User: The target is the nickel-type superoxide dismutase maturation protease from Candidatus Terrybacteria.

Target sequence: MLRRFRVEGHSMEPCFRWGDRVLVERWSFTKRWPREGEVVAVRHPFRRERVLIKRVACVWEDGQCFVIGENPSDSHDSRHFGAVQREDVIGRVWFRY

Starting minibinder sequence: QEIIIILIKLLEKIQDLIAAVENLRRKLRRRKKNGKDPDEAIKIAKKILKELNEIGQIIIEKIGSDPKLPEEFPKIMRQREDKEDEDTVKAE

The two are predicted to dock like this:
């Protein structure tokens, strides 16, 4: 599946800034789990309507992802809400445009 | 250059087909209670979804191996912009 998003917020600076547009693809994750260093769109584990953009820091054996923002002083991520379940990973950021 | 544009268009068509087949599969499951047994049609829809996803994976991998893509892709996406399909992702 291929989805377009506009970035809002500062937790991924300097890599992604407010107003950046990203193309997210999920086809890679039908054959493999996310890898460390990939930027992903994930559904917030507790606020299910909210989609976050974060970088994968760790992947567990069961496919859970520990995700962290690039801007540590301005990021609410797995350090606050824990690892994200595999089914909550929407896809990986394929391109910024 | 032209090949990348064609592959992107194919990905979009594949996504449209996946959505259409998923909708059909949902309708078939609802009609199962009407005295007909659509199990063969549901199995065919599932197989079609599997094949479409495999084609999508192959195309994603092929595009990802192109060293020119970071330069060309933003130009292509801006020409094809469709604001109706854009959602928001939070960098919070």
């Amino acid at each position: 599946m291929l989805r377009r998003f506009r970035v809002e917020g500062h937790s991924m600076e300097p890599c992604f800034r407010w107003g950046d547009r990203v193309l997210v693809e999920r086809w890679s994750f039908t054959k493999r789990w996310p890898r460390e260093g990939e930027v992903v769109a994930v559904r917030h584990p507790f606020r299910r309507e909210r989609v976050l953009i974060k970088r994968v820091a760790c992947v567990w054996e069961d496919g859970q992802c520990f995700v962290i923002g690039e801007n540590p002083s301005d990021s609410h991520d797995s350090r606050h809400f824990g690892a994200v379940q595999r089914e909550d990973v929407i896809g990986r950021v394929w391109f910024r445009y | 250059q032209e090949i990348i544009i064609i592959l992107i268009k194919l990905l979009e068509k594949i996504q449209d087909l996946i959505a259409a087949v998923e909708n059909l599969r949902r309708k078939l499951r609802r009609r199962k209670k009407n005295g007909k047994d659509p199990d063969e049609a549901i199995k065919i829809a599932k197989k079609i979804l599997k094949e479409l996803n495999e084609i999508g994976q192959i195309i994603i991998e092929k595009i990802g191996s192109d060293p020119k893509l970071p330069e060309e892709f933003p130009k292509i996406m801006r020409q094809r912009e469709d604001k109706e399909d854009e959602d928001t992702v939070k960098a919070e």

Reply: Every structure and outcome here comes from computation, not from measurement.

User: The binder's Asn53 hydrogen-bonds to and rests against the target's Trp27, while its Leu69 packs against target Phe95. Does N53V/L69K impair binding?

Reply: Yes, predicted binding is severely impaired, so the starting design remains the baseline. No reliable bound arrangement emerges. Valine cannot make the side-chain hydrogen bond, and lysine brings charge to a nonpolar contact; either could be responsible.

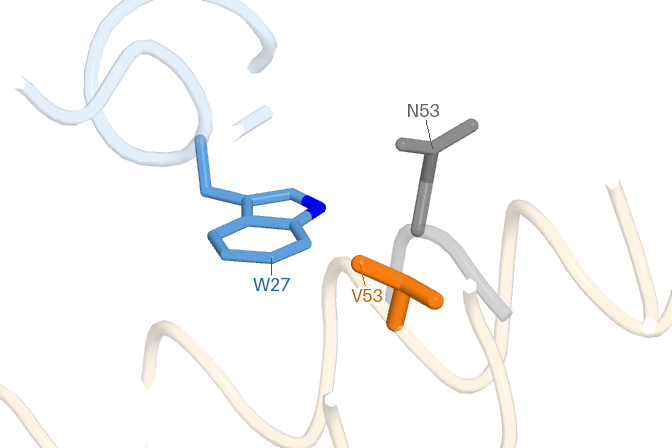
N53V beside target Trp27, overlaid on the earlier pose, with the old side chain gray, the new one orange and the target blue. Only one of the repeated predictions is pictured each time, with dashes for its possible hydrogen bonds; only those that persist from model to model count as bonds in the text.

User: Gly64, in the binder's second helix, has no steady target contact. How does G64S affect binding strength?

Reply: Predicted strength is essentially unaffected, and the baseline stays. Serine hydrogen-bonds to target Trp94, while binder Gln15 stops packing against target Leu2. A small polar group apparently fits here without a net benefit.

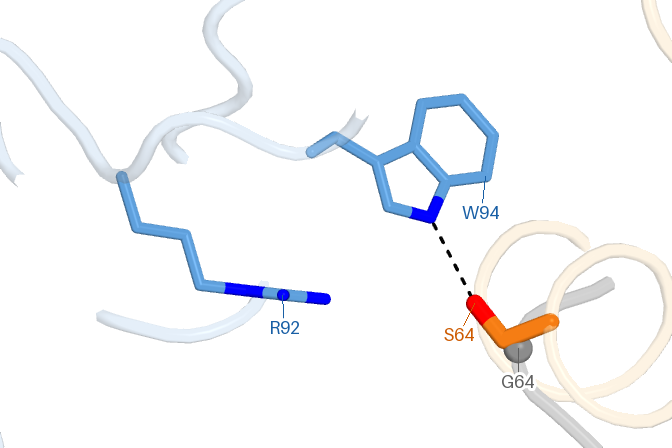
G64S with target Arg92 and Trp94.

User: Binder Gln15 touches target Met1 and Leu2, hydrogen-bonding to the latter's backbone. Binder Glu86 lies against target Phe5 and forms salt bridges with Arg6 and Arg21. With Q15Y/E86V, would binding get stronger?

Reply: No, it is predicted to weaken, and the pair is dropped. The model finds no convincing pose. Replacing the amide with a bulky ring may hurt, as may valine at 86, but their effects cannot be separated.

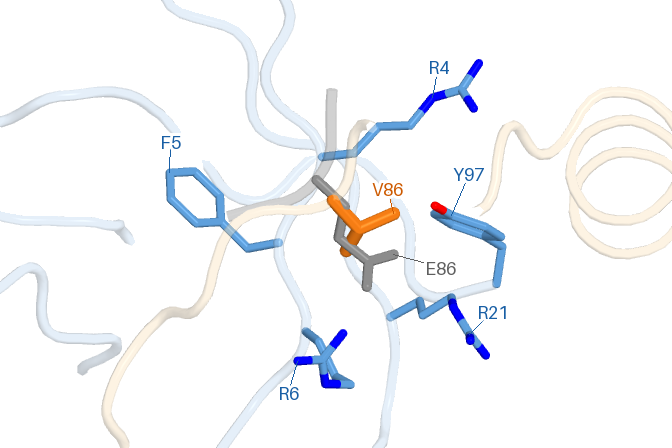
E86V with target Arg4, Phe5, Arg6, Arg21 and Tyr97.

User: The binder's loop residue Lys33 makes no lasting contact, and Pro74 in its third helix touches target Tyr97. Does K33G/P74K impair binding?

Reply: No, it improves predicted binding and becomes the baseline. Gly33 stays off the interface, while Lys74 lies against both Phe95 and Tyr97 of the target. Binder Leu11 loses target Trp94, Leu69 loses Phe95, and Glu81 loses its salt bridge to Arg21. Lysine's long hydrocarbon stem may suit the rings, and removing proline may steady the helix, though Gly33 could also contribute.

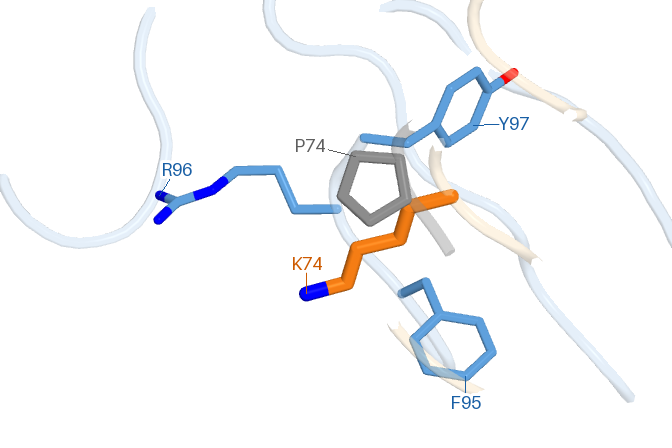
P74K with target Phe95, Arg96 and Tyr97.

User: Binder Gly56 only grazes target Trp27. Ala91, in the binder's strand, makes backbone hydrogen bonds with target Glu8, His10 and Ser11 and nestles against Gly9, Ser11 and Met12. What is the impact of G56A/A91I?

Reply: Computed binding strength falls sharply, with no dependable pose, so the baseline holds. Isoleucine may be too large for a site where the backbones meet so closely, although the added methyl at 56 could also crowd Trp27.

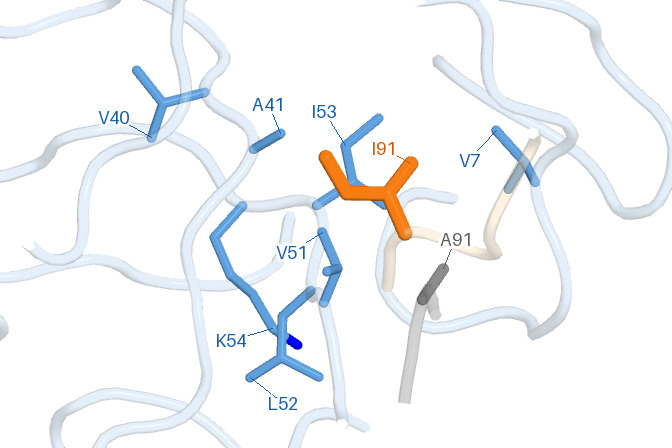
A91I overlaid on the earlier pose, with target Val7, Val40, Ala41 and Val51 through Lys54.

User: Binder Glu54 forms a salt bridge with target Lys31. Binder Lys90 forms one with target Glu8, touches Arg50 and pairs its backbone with Val51 and Ile53. Would E54R/K90R strengthen binding?

Reply: No, modelled binding stays about the same, and neither is kept. Arg54 hardly reaches Lys31, and Arg90 loses the Glu8 bridge and sits near the like-charged Arg50. The backbone pairing survives, which suggests it matters more than these charge pairs.

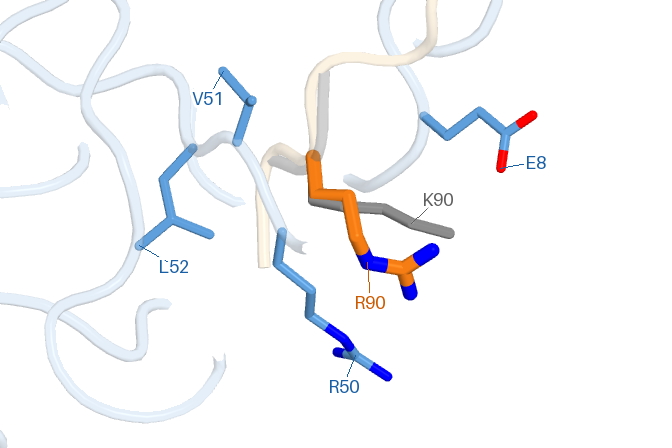
K90R with target Glu8, Arg50, Val51 and Leu52.

User: Leu11, in the binder's first helix, packs against target Trp27. Does L11N impair binding?

Reply: Yes, the prediction is for weaker binding, so leucine stays. Asn11 instead touches target Leu2 and hydrogen-bonds to the backbone of Met1 and Leu2. Binder Ile18 loses Trp27, Asn53 loses Thr30, and Gln15 loses its bond to Leu2. New contacts from binder Glu81 and Glu84 to target arginines do not compensate, probably because nonpolar cover over Trp27 is worth more.

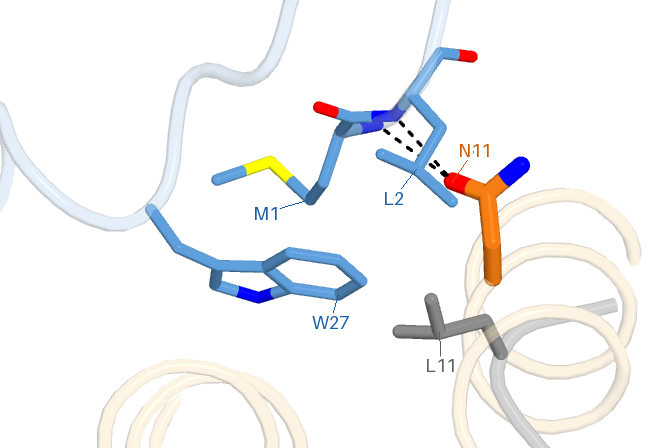
L11N with target Met1, Leu2 and Trp27, the old binder overlaid on the new pose.

User: Gln57, in the binder's second helix, now rests against target Trp27. Identify the impact of Q57L.

Reply: Predicted binding strength increases, and Leu57 joins the baseline. It packs against target Trp27, Ser28 and Lys31. A nonpolar side chain probably suits the tryptophan ring and lysine stem better than an amide, which must shed water to lie there.

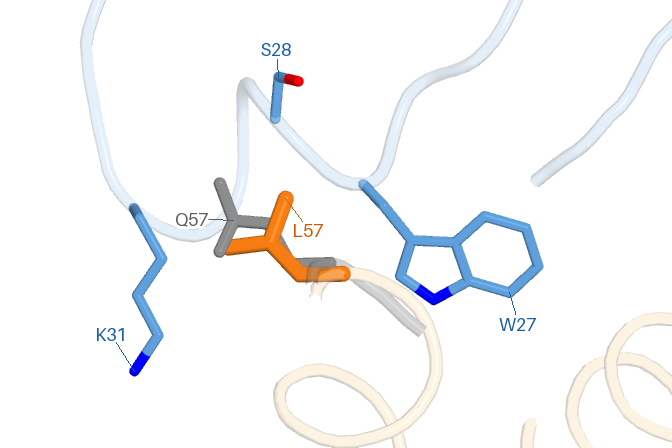
Q57L with target Trp27, Ser28 and Lys31.

User: Binder Pro38 has no regular target contact. Binder Glu86 now touches target Arg4 and Phe5, with salt bridges to Arg4, Arg6 and Arg21. If the binder carried P38K/E86P, would binding get stronger?

Reply: No, it is expected to stay about level, leaving the baseline unchanged. Lys38 remains off the interface, and Pro86 keeps the packing but none of the salt bridges. Those bridges thus appear dispensable, perhaps because proline stiffens the loop leading into the strand.

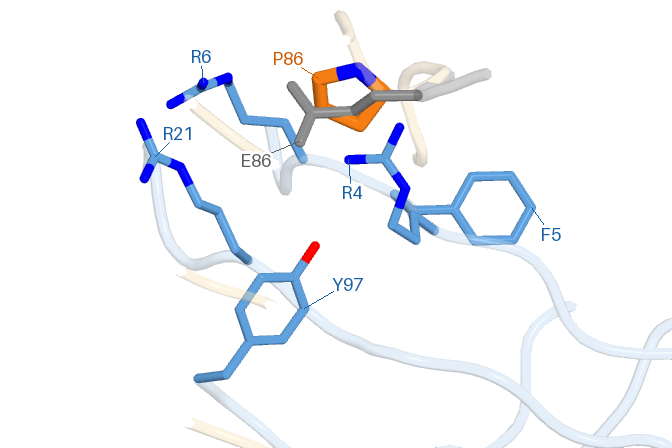
E86P with target Arg4, Phe5, Arg6, Arg21 and Tyr97.

User: Binder Arg78 lies against target Tyr97, and Glu86 has those same arginine partners. Does R78I/E86W impair binding?

Reply: Yes, modelled binding suffers, and both are discarded. Ile78 still touches Tyr97, while Trp86 spreads across target Arg4, Phe5, Arg6, Arg21 and Tyr97. Binder Asp87 loses its backbone bond to Arg4, and Ile63 loses Phe95. Since the proline candidate copes without the salt bridges, bulk disturbing the strand is a likelier cause, though Ile78 may share the blame.

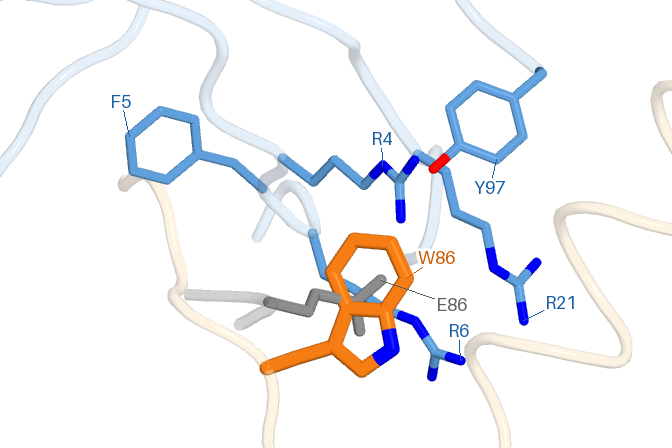
E86W with target Arg4, Phe5, Arg6, Arg21 and Tyr97.

User: Asp87 begins the binder's strand, forming a salt bridge with target Arg3, touching Phe5 and making backbone bonds with Arg4 and Arg6. What does D87P do to binding strength?

Reply: Computed strength hardly changes, so the baseline stands. Proline keeps the Phe5 contact and the Arg6 bond, but loses the Arg3 bridge and, lacking a backbone NH, the Arg4 bond. Binder Glu86 also loses its Arg4 bridge. This end of the strand seems forgiving, so the lost Arg4 bond alone probably does not explain the tryptophan candidate's result.

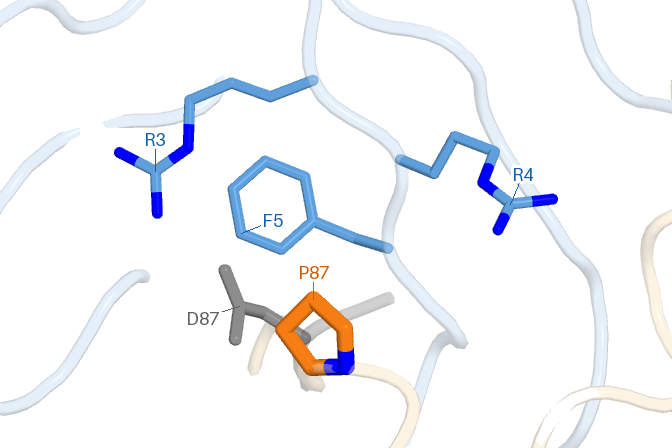
D87P with target Arg3, Arg4 and Phe5.

User: The binder's loop residues Glu81 and Asp85 only brush target Arg4. Would E81D/D85G make binding stronger?

Reply: No, predicted binding is much the same, and the pair is not adopted. Asp81 forms salt bridges with target Arg4 and Arg21 and a hydrogen bond with Tyr97. Gly85's backbone bonds to Arg4, while binder Glu86 loses its bridge there. Polar contacts in this loop may simply substitute for one another.

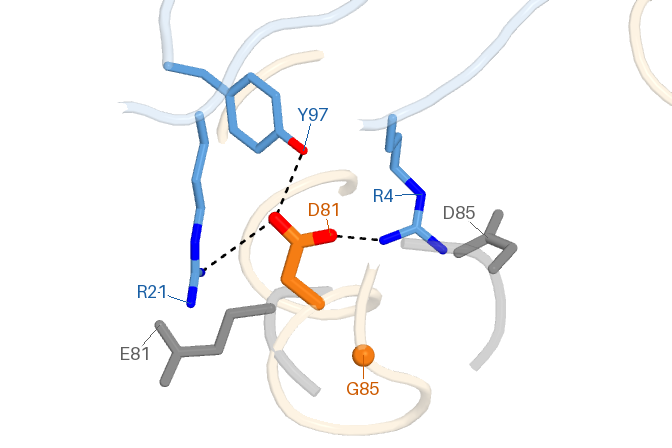
E81D/D85G with target Arg4, Arg21 and Tyr97.

User: Thr88, in the binder's strand, packs against target Glu8. Does T88V impair binding?

Reply: No, predicted binding is left intact, and the baseline keeps threonine. Valine touches Glu8 too. Both are similarly shaped, strand-friendly residues, so the hydroxyl seems unnecessary.

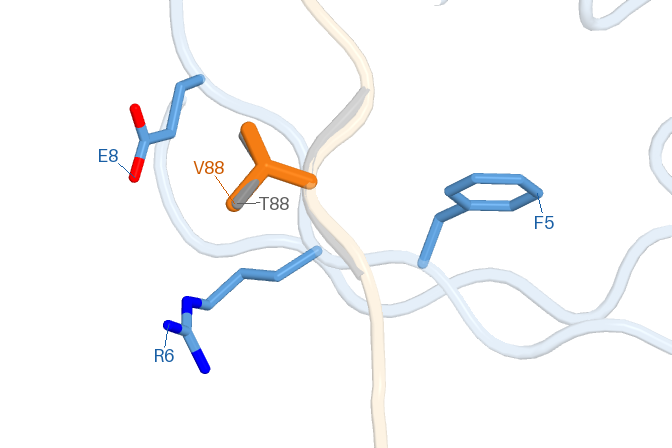
T88V with target Phe5, Arg6 and Glu8.

User: Binder Leu57 contacts target Trp27, Ser28 and Lys31, and binder Lys74 contacts target Phe95 and Tyr97. Identify the impact of L57Q/K74R.

Reply: Modelled binding strength decreases, so the baseline is retained. Gln57 touches Trp27 and Lys31 and hydrogen-bonds to target Thr30 and the Trp27 backbone. Arg74 keeps both rings and bonds to the backbone of target Arg96. Binder Leu11 regains Trp94, while Glu86 loses its Arg4 bridge. Given the earlier gain from Q57L alone, losing leucine probably outweighs the added hydrogen bonds; arginine's own effect is unknown.

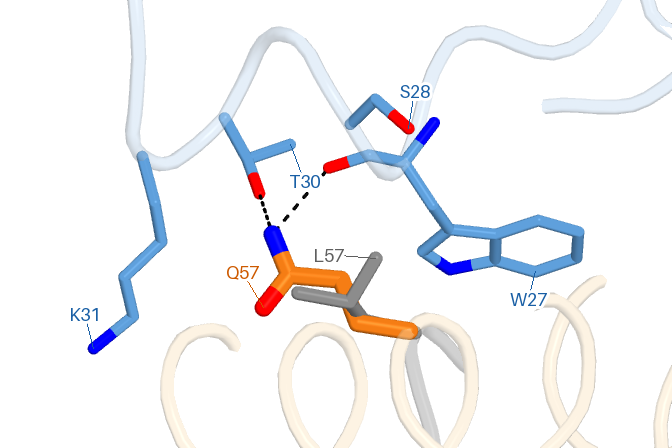
L57Q with target Trp27, Ser28, Thr30 and Lys31.

User: Binder Asp87 still has its salt bridge to target Arg3, its Phe5 contact and its backbone bonds to Arg4 and Arg6. With D87S, would binding get stronger?

Reply: No, it is predicted to stay similar, and aspartate remains. Serine preserves the backbone bonds and Phe5 contact, while the Arg3 bridge and binder Glu86's bridge to Arg4 disappear. As with proline, the charge at 87 looks optional.

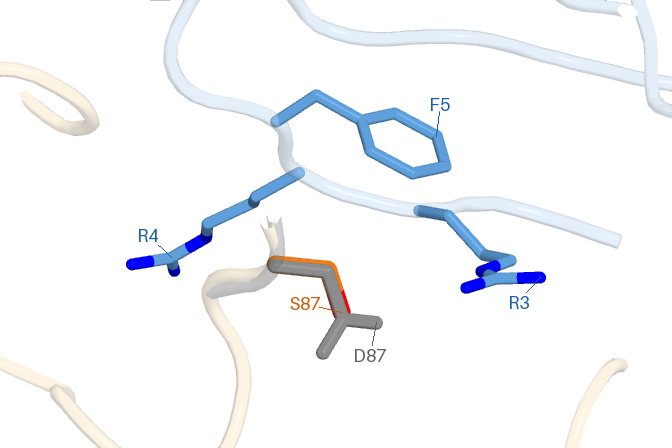
D87S with target Arg3, Arg4 and Phe5.

User: Pro70, in the binder's third helix, touches target Phe95. Binder Glu92 forms a salt bridge with target Arg50, and its backbone bonds to Ser11, Lys54 and His76. Does P70M/E92Q impair binding?

Reply: No, predicted binding improves, making this the baseline. Met70 reaches target Trp94 as well as Phe95, and binder Met77 gains the Phe95 contact that Ile63 loses. Gln92 keeps the backbone bonds and trades the salt bridge for a hydrogen bond to Arg50. Flexible methionine plausibly covers the rings better, but neither substitution appears alone, so the credit is unresolved.

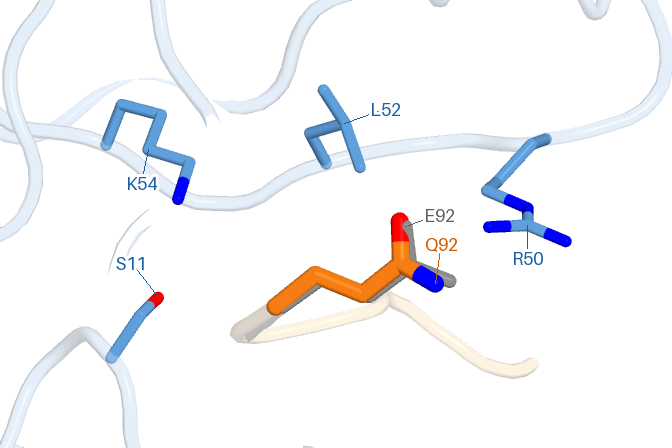
E92Q with target Ser11, Arg50, Leu52 and Lys54.

User: Which design is best overall, and what does this target want?

Reply: The best carries K33G/Q57L/P70M/P74K/E92Q and is predicted to bind far better than the start, with a confidently modelled interface.

Final sequence: QEIIIILIKLLEKIQDLIAAVENLRRKLRRRKGNGKDPDEAIKIAKKILKELNEIGLIIIEKIGSDPKLMEEFKKIMRQREDKEDEDTVKAQ

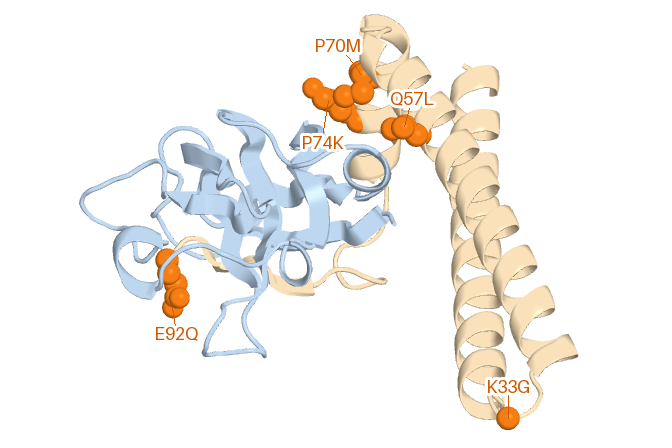
The final complex, with the target pale blue, the binder pale orange and side chains that differ from the start as orange spheres.

The predictions favor nonpolar cover for the target's aromatic residues. Around Trp27, binder Leu11 and Leu57 each outperform an amide side chain, and Ile14, Ile18, Ile60 and the hydrogen-bonding Asn53 complete the patch. Against target Trp94, Phe95 and Tyr97, the favored design uses long or hydrophobic side chains: Ile63, Met70, Phe73, Lys74 and Met77.

They also favor preserving the backbone pairing of binder residues 87 to 92. Val89, never varied, packs among target Phe5, Val7, Val51, Leu52 and Ile53, and position 91 probably needs to stay small. Positions 87 and 88 are more tolerant, and extra salt bridges or hydrogen bonds bring no dependable predicted gain.

Avoid polar replacements at 11 and 57. Judging only from paired substitutions, be wary too of bulk at 15, 56, 86 and 91, valine at 53 or 86, and charge at 69.